# Minibinder design against the PPC domain of AT-hook motif nuclear-localized protein 21

The target is the PPC domain of AT-hook motif nuclear-localized protein 21 from Arabidopsis thaliana.

Target sequence: ANTLRAHILEVGSGCDVFECISTYARRRQRGICVLSGTGTVTNVSIRQPTAAGAVVTLRGTFEILSLSGSFLPPPAPPGATSLTIFLAGAQGQVVGGNVVGELMAAGPVMVMAASFTNVAYERLPLDEHEEHLQSGG

Starting binder sequence: SRRPTADALLEAAREVPPSMLPELVVWALKVAIDEGNPRALRETLEVAARRIKSNIGWIHILLYLAWRGQEEAYRFFYRKFREWQRAQ

Predicted complex (target, then binder):
């Protein structure tokens, strides 16, 4: 059976992107790798990547430049679920970090993701060329 | 300035905390592909191969390359992944 599946998730305005992905992972009982996201979000809280790890709440609406992360359904190792976002502000500034709490869609948010079982250390075939290269894996 | 170049993101990938590394790498790869910058693409993958220490981190990057149709980059990085796994 195919252990890798691609998904496109649409999250409606006013809905929590984080919770939507979490629910999807739980329902499917598969790991979810968030590959890309587009759209706008509002009042986002992020933990900055600095050593201090300060949490900053960004008031207002921001454009998603990058959305990525992973979700594992229970049971999962600590720290296995994370969502990182990079945003453009109204003045063009770039800000980002690990999402803390909810991630509210300000308009439709499209999330591109792949789902997988816990077979990540096996071959990941994309086409026929990889069958020959990965036989020893 | 406003939006970073592939080279700027590559440099960030050398220093970013490990907890954000796979996601920053994905952003760097996106920009390198969008810019048509194969050197930044390859160098970003080399940084990732040195710094990624979890199966999930490697898989995120492989899936992204596959999704973007980057066949040669995918094969390169997959070989590095297998080497890393064997060294564990």
């Amino acid at each position: 059976a195919n252990t890798l599946r691609a998904h496109i998730l649409e999250v409606g305005s006013g809905c929590d992107v984080f919770e939507c992905i979490s629910t999807y992972a739980r329902r499917r009982q598969r790991g979810i790798c968030v590959l890309s996201g587009t759209g706008t979000v509002t009042n986002v809280s992020i933990r900055q990547p600095t050593a201090a790890g300060a949490v900053v709440t960004l008031r207002g609406t921001f454009e998603i430049l990058s959305l990525s992360g992973s979700f594992l359904p229970p049971p999962a190792p600590p720290g296995a679920t994370s969502l990182t976002i990079f945003l453009a502000g109204a003045q063009g500034q770039v800000v980002g970090g690990n999402v803390v709490g909810e991630l509210m869609a300000a308009g439709p948010v499209m999330v591109m993701a792949a789902s997988f079982t816990n077979v990540a250390y096996e071959r990941l075939p994309l086409d026929e060329h990889e069958e020959h290269l990965q036989s020893g894996g | 300035s406003r939006r970073p170049t592939a080279d700027a993101l590559l440099e960030a990938a050398r220093e970013v905390p490990p907890s954000m590394l796979p996601e920053l790498v994905v952003w760097a790869l996106k920009v390198a592909i969008d810019e048509g910058n194969p050197r930044a693409l390859r160098e970003t993958l080399e940084v990732a191969a040195r710094r990624i220490k979890s199966n999930i981190g490697w898989i995120h990057i492989l899936l992204y390359l596959a999704w973007r149709g980057q066949e040669e980059a995918y094969r390169f990085f997959y070989r590095k992944f297998r080497e890393w796994q064997r060294a564990q």

Nothing here is measured in a lab: structures and outcomes alike are computed predictions.

## Helices 2, 4 and 5 of the binder

The predicted binding outcome for E23L, with the starting design as the baseline, is a loss. In binder helix 2, E23 lies against target S68 and T84. Leucine may fit poorly beside these small polar residues, being branched and hydrophobic, but the variant cannot be placed reliably on the target, so its contacts are unknown. E23 stays.

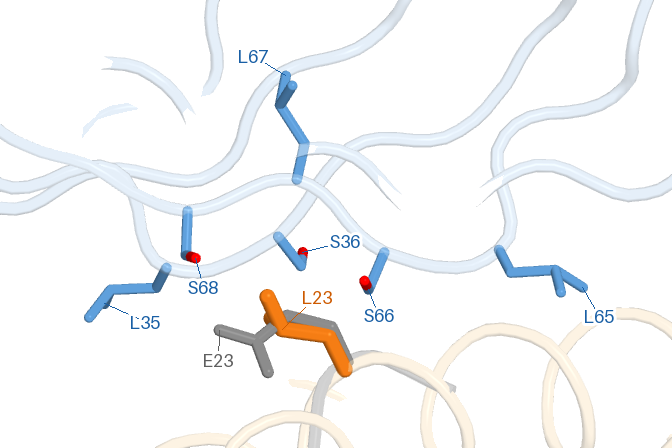
E23L near target S66, L67 and S68, with the old binder laid onto the new pose; in close-ups the old side chain is gray, the new one orange and target residues blue. In every panel, a dashed line is a polar contact in that particular model; a bond that most other predictions lack is treated as absent in the text.

Per the model, I59N probably impairs recognition of the target. I59, in binder helix 4, rests on target A120 and L124, both nonpolar. The asparagine variant has no dependable pose. A plausible cost is that its amide must shed water to sit on side chains that offer no hydrogen bonds in return. The baseline keeps I59.

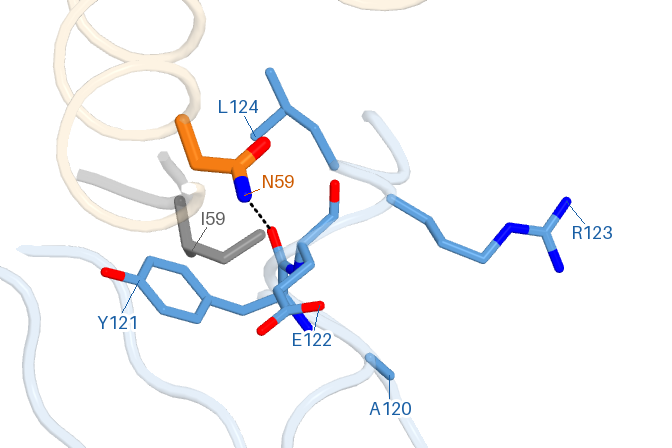
I59N beside target A120, Y121 and L124.

The Q85G variant shows reduced predicted binding to the target. Q85 sits in binder helix 5 without any consistent target contact, and the variant's placement is uncertain, so contacts do not explain the loss. Glycine makes a backbone more flexible and may weaken the helix. The substitution is dropped.

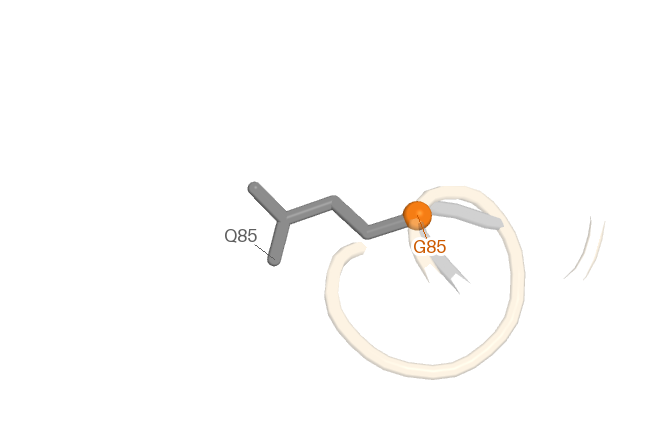
Q85G, with the old binder laid onto the new pose and no target residue near enough to draw.

Variant H60P, modelled against the target, gives a loss in affinity. In binder helix 4, H60 contacts target C33 and G69 and hydrogen-bonds to the G69 backbone. No trustworthy pose emerges with proline, which cannot make that side-chain bond and tends to distort helices. Either effect could account for the result, and H60 is retained.

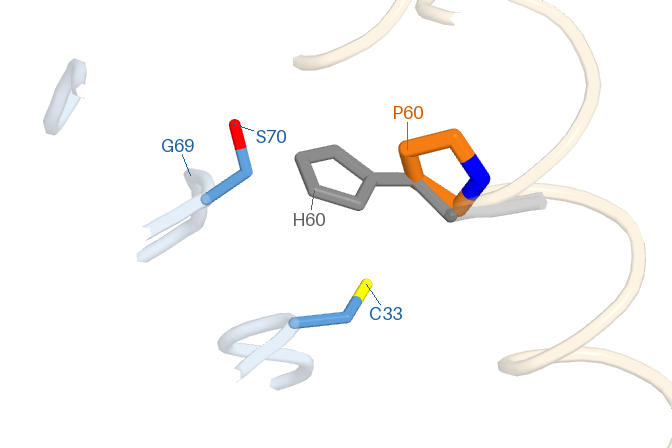
H60P with target C33, G69 and S70.

The binder bearing A66E is predicted to outperform the baseline. A66, in binder helix 4, has no lasting contact with the target, whereas the longer glutamate reaches target L4. Binder P4, I59 and H60 also gain contacts with target V94, Y121 and S68, respectively. No salt bridge appears for E66, so the benefit may come from its reach and the closer fit elsewhere. A66E joins the baseline.

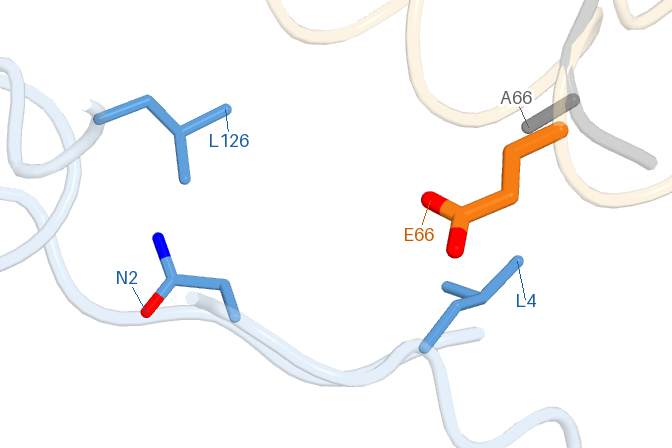
A66E among target N2, L4 and L126.

## The binder's N-terminal loop

Compared with this baseline, the computed binding outcome for R2K is a wash. Binder R2 only grazes target G92 and V94, while lysine settles against G92. Binder M20 and I56 pick up target F86 and Y121, and binder E66 hydrogen-bonds to the backbone of target L4. The swap preserves the positive charge, and the added contacts bring no clear advantage, so R2 stays.

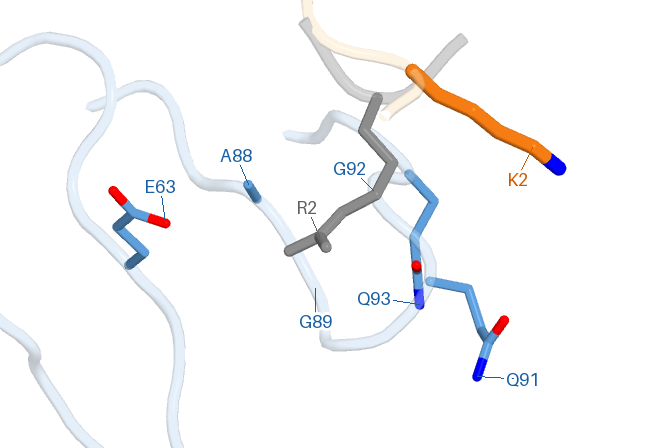
R2K near target E63, Q91 and G92.

According to the model, R2Q probably leaves recognition of the target intact. Binder Q2 forms a backbone-to-backbone hydrogen bond with target G92, a type of bond that needs no particular side chain. Binder S1, M20 and E23 gain target G92, F86 and G69, while binder P4 and I59 lose target V94 and Y121. The charge at position 2 appears dispensable, but the baseline is unchanged.

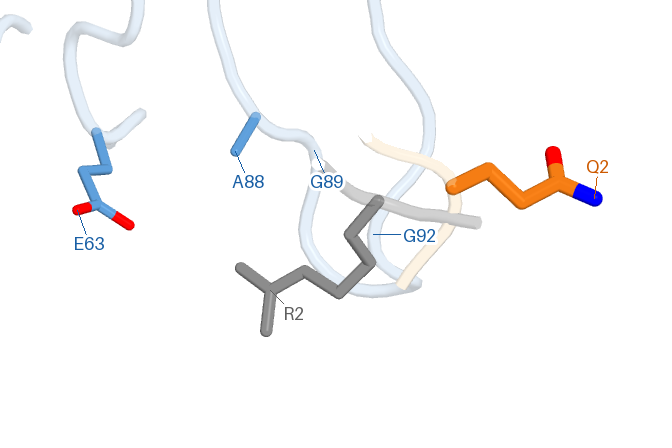
R2Q alongside target E63, G89 and G92.

## Helix 5 and the target's C-terminal stretch

The R82Y variant shows essentially unchanged predicted binding. R82, in binder helix 5, just brushes target L126, and tyrosine finds no regular partner. Binder M20 and I56 gain target F86 and Y121, while binder P4 leaves target V94. Position 82 seems too peripheral for the exchange of a charge for a ring to matter, and the substitution is not kept.

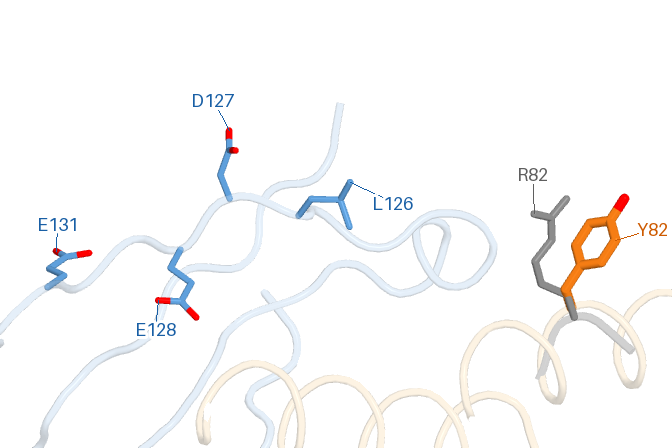
R82Y with target L126, D127, E128 and E131.

Variant Y78L registers a loss in computed affinity. Binder Y78 leans on target L126, whereas leucine meets target P125 and E130 in a shifted pose. Binder R2 and N55 now reach target Q91 and E122, but binder P4 and M20 lose their nonpolar contacts with target V94 and P49. The broad tyrosine ring may help hold the binder in a more favorable orientation. Y78 remains.

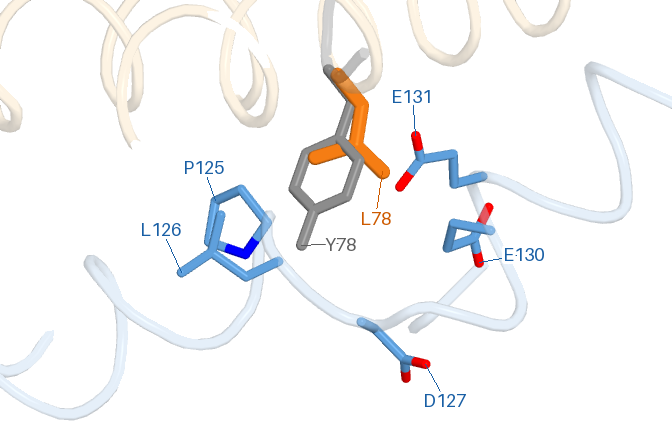
Y78L next to target P125, L126 and E130.

## Helices 2 and 4 across the target's strands

The binder bearing W67V is predicted to underperform the baseline. W67, in binder helix 4, spans target L35, S36 and M112. Valine keeps L35 and M112 and adds target L126, but misses S36. The pose moves, and despite some new contacts elsewhere, binder M20 and H60 come away from target G97 and G69. A small branched side chain probably cannot cover this patch as the flat indole ring does. W67 is kept.

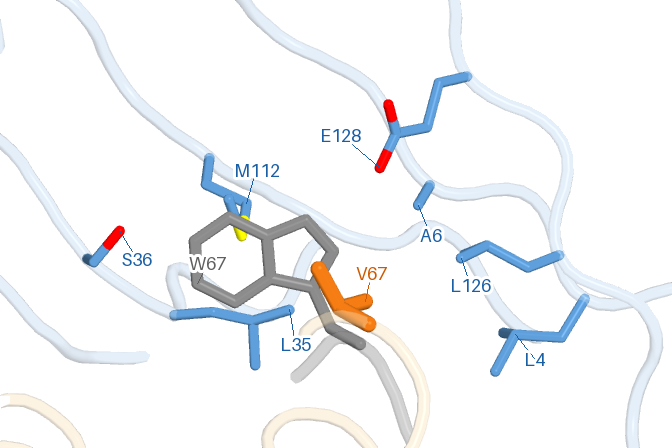
W67V with target L35, S36, M112 and L126.

The predicted binding outcome for W67L, against the same baseline, is a large loss. The complex is too uncertain to show whether leucine keeps any of tryptophan's contacts with target L35, S36 and M112. Together with the valine result, this suggests that hydrophobicity alone is not enough at binder position 67. The substitution is discarded.

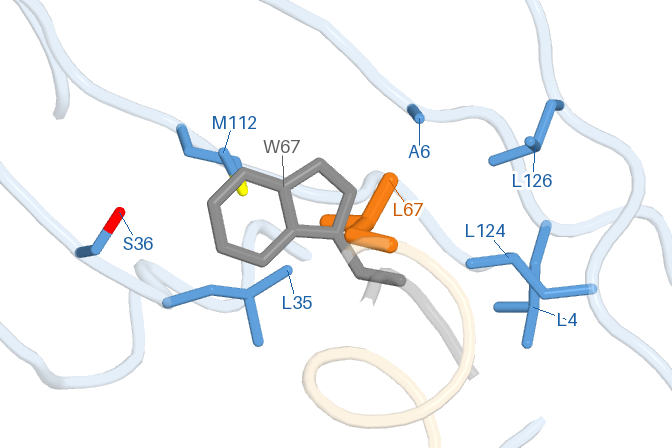
W67L near target L35, S36 and M112.

Per the model, W27F probably enhances recognition of the target by a wide margin. In binder helix 2, phenylalanine touches the same target residues as tryptophan: L65, S66, F86 and V94. The pose adjusts, bringing binder M20 onto target F86 and binder Y78 onto target L124, while binder E23 leaves target S68. The smaller ring, which lacks tryptophan's polar NH, may seat more comfortably on this mostly hydrophobic patch. The baseline becomes W27F+A66E.

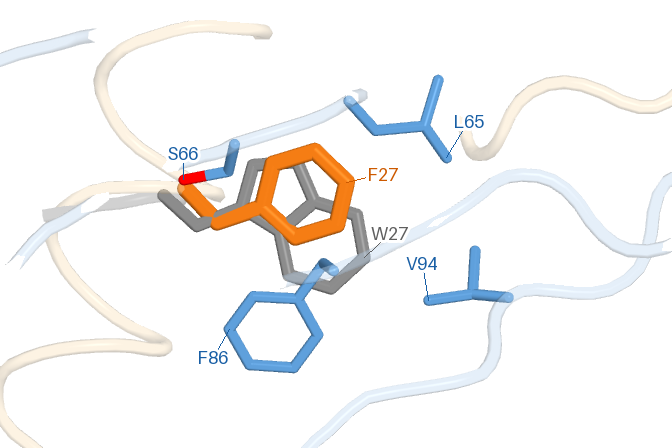
W27F among target L65, S66, F86 and V94.

The W67I variant shows sharply reduced predicted binding. Isoleucine retains target L35 and M112 and reaches L133 but, like valine, loses S36. Binder E23, L62 and L63 gain target S68, L124 and F116, while binder Y78 gives up target L124. Another aliphatic side chain thus falls short, hinting that the ring's shape matters, although the contacts do not explain the size of the drop. W67 stays.

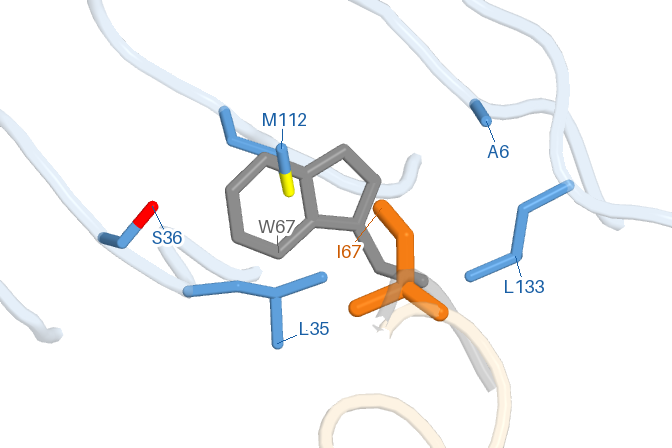
W67I with target L35, S36, M112 and L133.

Variant I56S comes out with a loss in modelled affinity. I56, in binder helix 4, makes only glancing contact with Y121 in a target helix, and serine holds no contact consistently. The binder shifts, and its E66 and R75 form salt bridges with target R123 and E130. These apparently do not compensate, perhaps because isoleucine's nonpolar bulk helps position helix 4. The baseline keeps I56.

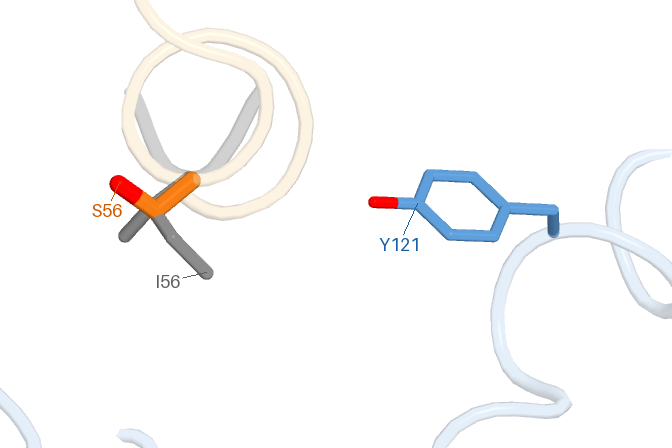
I56S beside target Y121.

The binder bearing H60V is predicted to fall far below the baseline. In the current complex, binder H60 lies against target C33, S68 and G69 and hydrogen-bonds to the backbone of target V34. Valine, like proline, leaves the pose unresolved. Neither side chain can form a hydrogen bond, which supports reading histidine as an anchor that combines flat packing with a polar link to the target backbone. H60 remains.

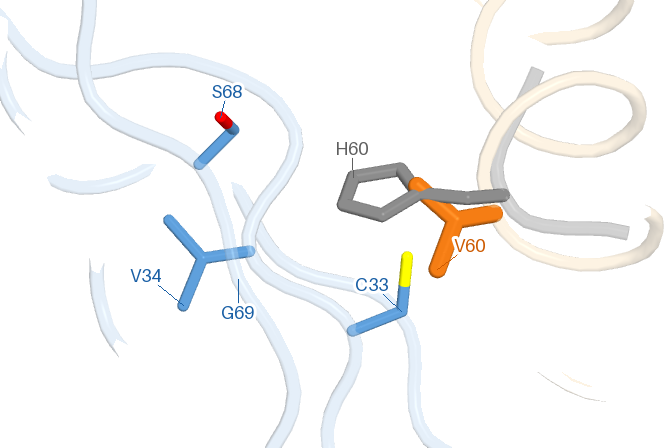
H60V with target C33, V34, S68 and G69.

The computed binding outcome for E23G, relative to the baseline, is a large gain. Binder E23 by now rests only on target T84. Glycine lightly touches target S68, T84 and F86, and binder V26, about a helical turn away, gains contact with S68. Removing the side chain may let helix 2 lie closer to the target's strands. That would also fit the loss with E23L, which removes the charge but keeps the bulk. The baseline becomes E23G+W27F+A66E.

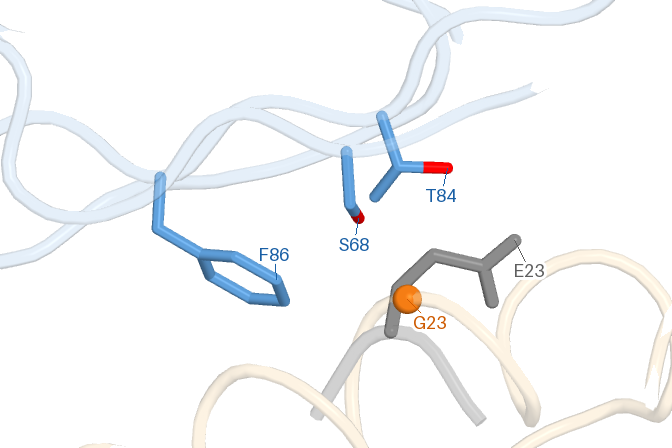
E23G facing target S68, T84 and F86.

By the model's account, W67F probably preserves recognition of the target. Phenylalanine keeps tryptophan's contacts with target L35, S36 and M112. Binder M20 adds target N98, and binder I56 adds target S70 and V119, with no clear benefit. Given the losses with valine, leucine and isoleucine on earlier baselines, an aromatic face appears to be what this position needs. W67F is not carried forward.

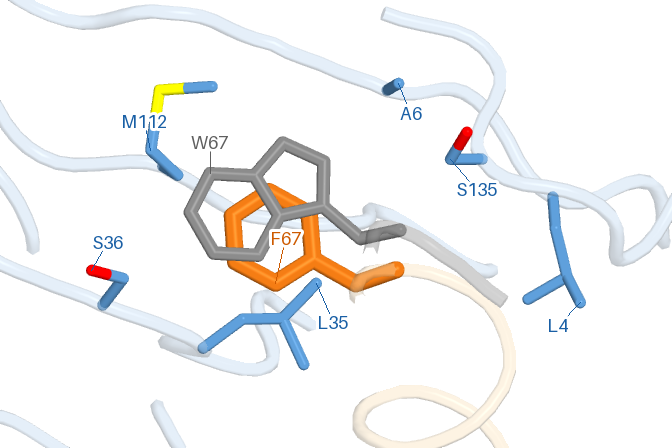
W67F against target L35, S36 and M112.

## The interface as a whole

The best design is E23G+W27F+A66E. Its predicted binding is far better than that of the starting design, and its interface is modelled with confidence.

Final binder sequence: SRRPTADALLEAAREVPPSMLPGLVVFALKVAIDEGNPRALRETLEVAARRIKSNIGWIHILLYLEWRGQEEAYRFFYRKFREWQRAQ

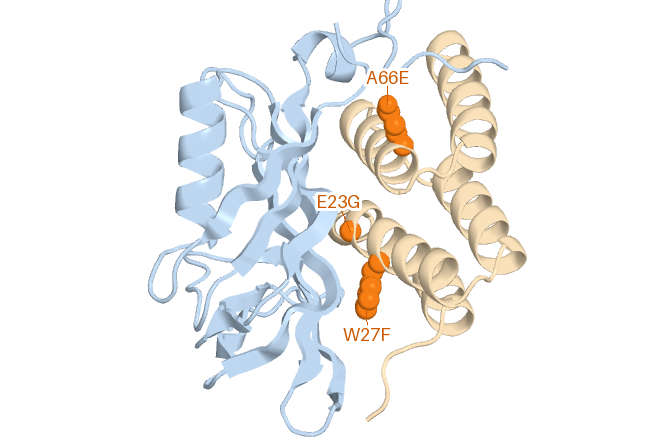
The whole final complex, with the target pale blue, the binder pale orange and the changes E23G, W27F and A66E marked by orange spheres.

On binder helix 2, the predictions favor a compact, mostly nonpolar face. Phenylalanine is preferred to tryptophan at position 27, over target L65, S66 and F86. Glycine is preferred at position 23, where glutamate and leucine may be too bulky. Around them, binder M20 covers target P49, T84, F86 and G97, while binder L24 and V26 meet target F86 and S68. In the N-terminal loop, binder R3 forms a salt bridge with target E63. No variant tests these surrounding residues.

On binder helix 4, the predictions favor histidine at 60, bonded to the target backbone, and tryptophan or phenylalanine at 67, across target L35, S36 and M112. Glutamate at 66 reaches target L4 where alanine does not. Toward the target's C-terminal stretch, isoleucines at binder 56 and 59 and tyrosine at 78 are worth keeping, whereas binder positions 2 and 82 tolerate the substitutions tried.

The binder changes to avoid, by these predictions, are branched aliphatic side chains at 67, proline or valine at 60, small polar residues at 56 or 59, leucine at 23 or 78, and glycine at 85. Glycine seems worth its cost to a helix only where it makes room for a closer fit to the target.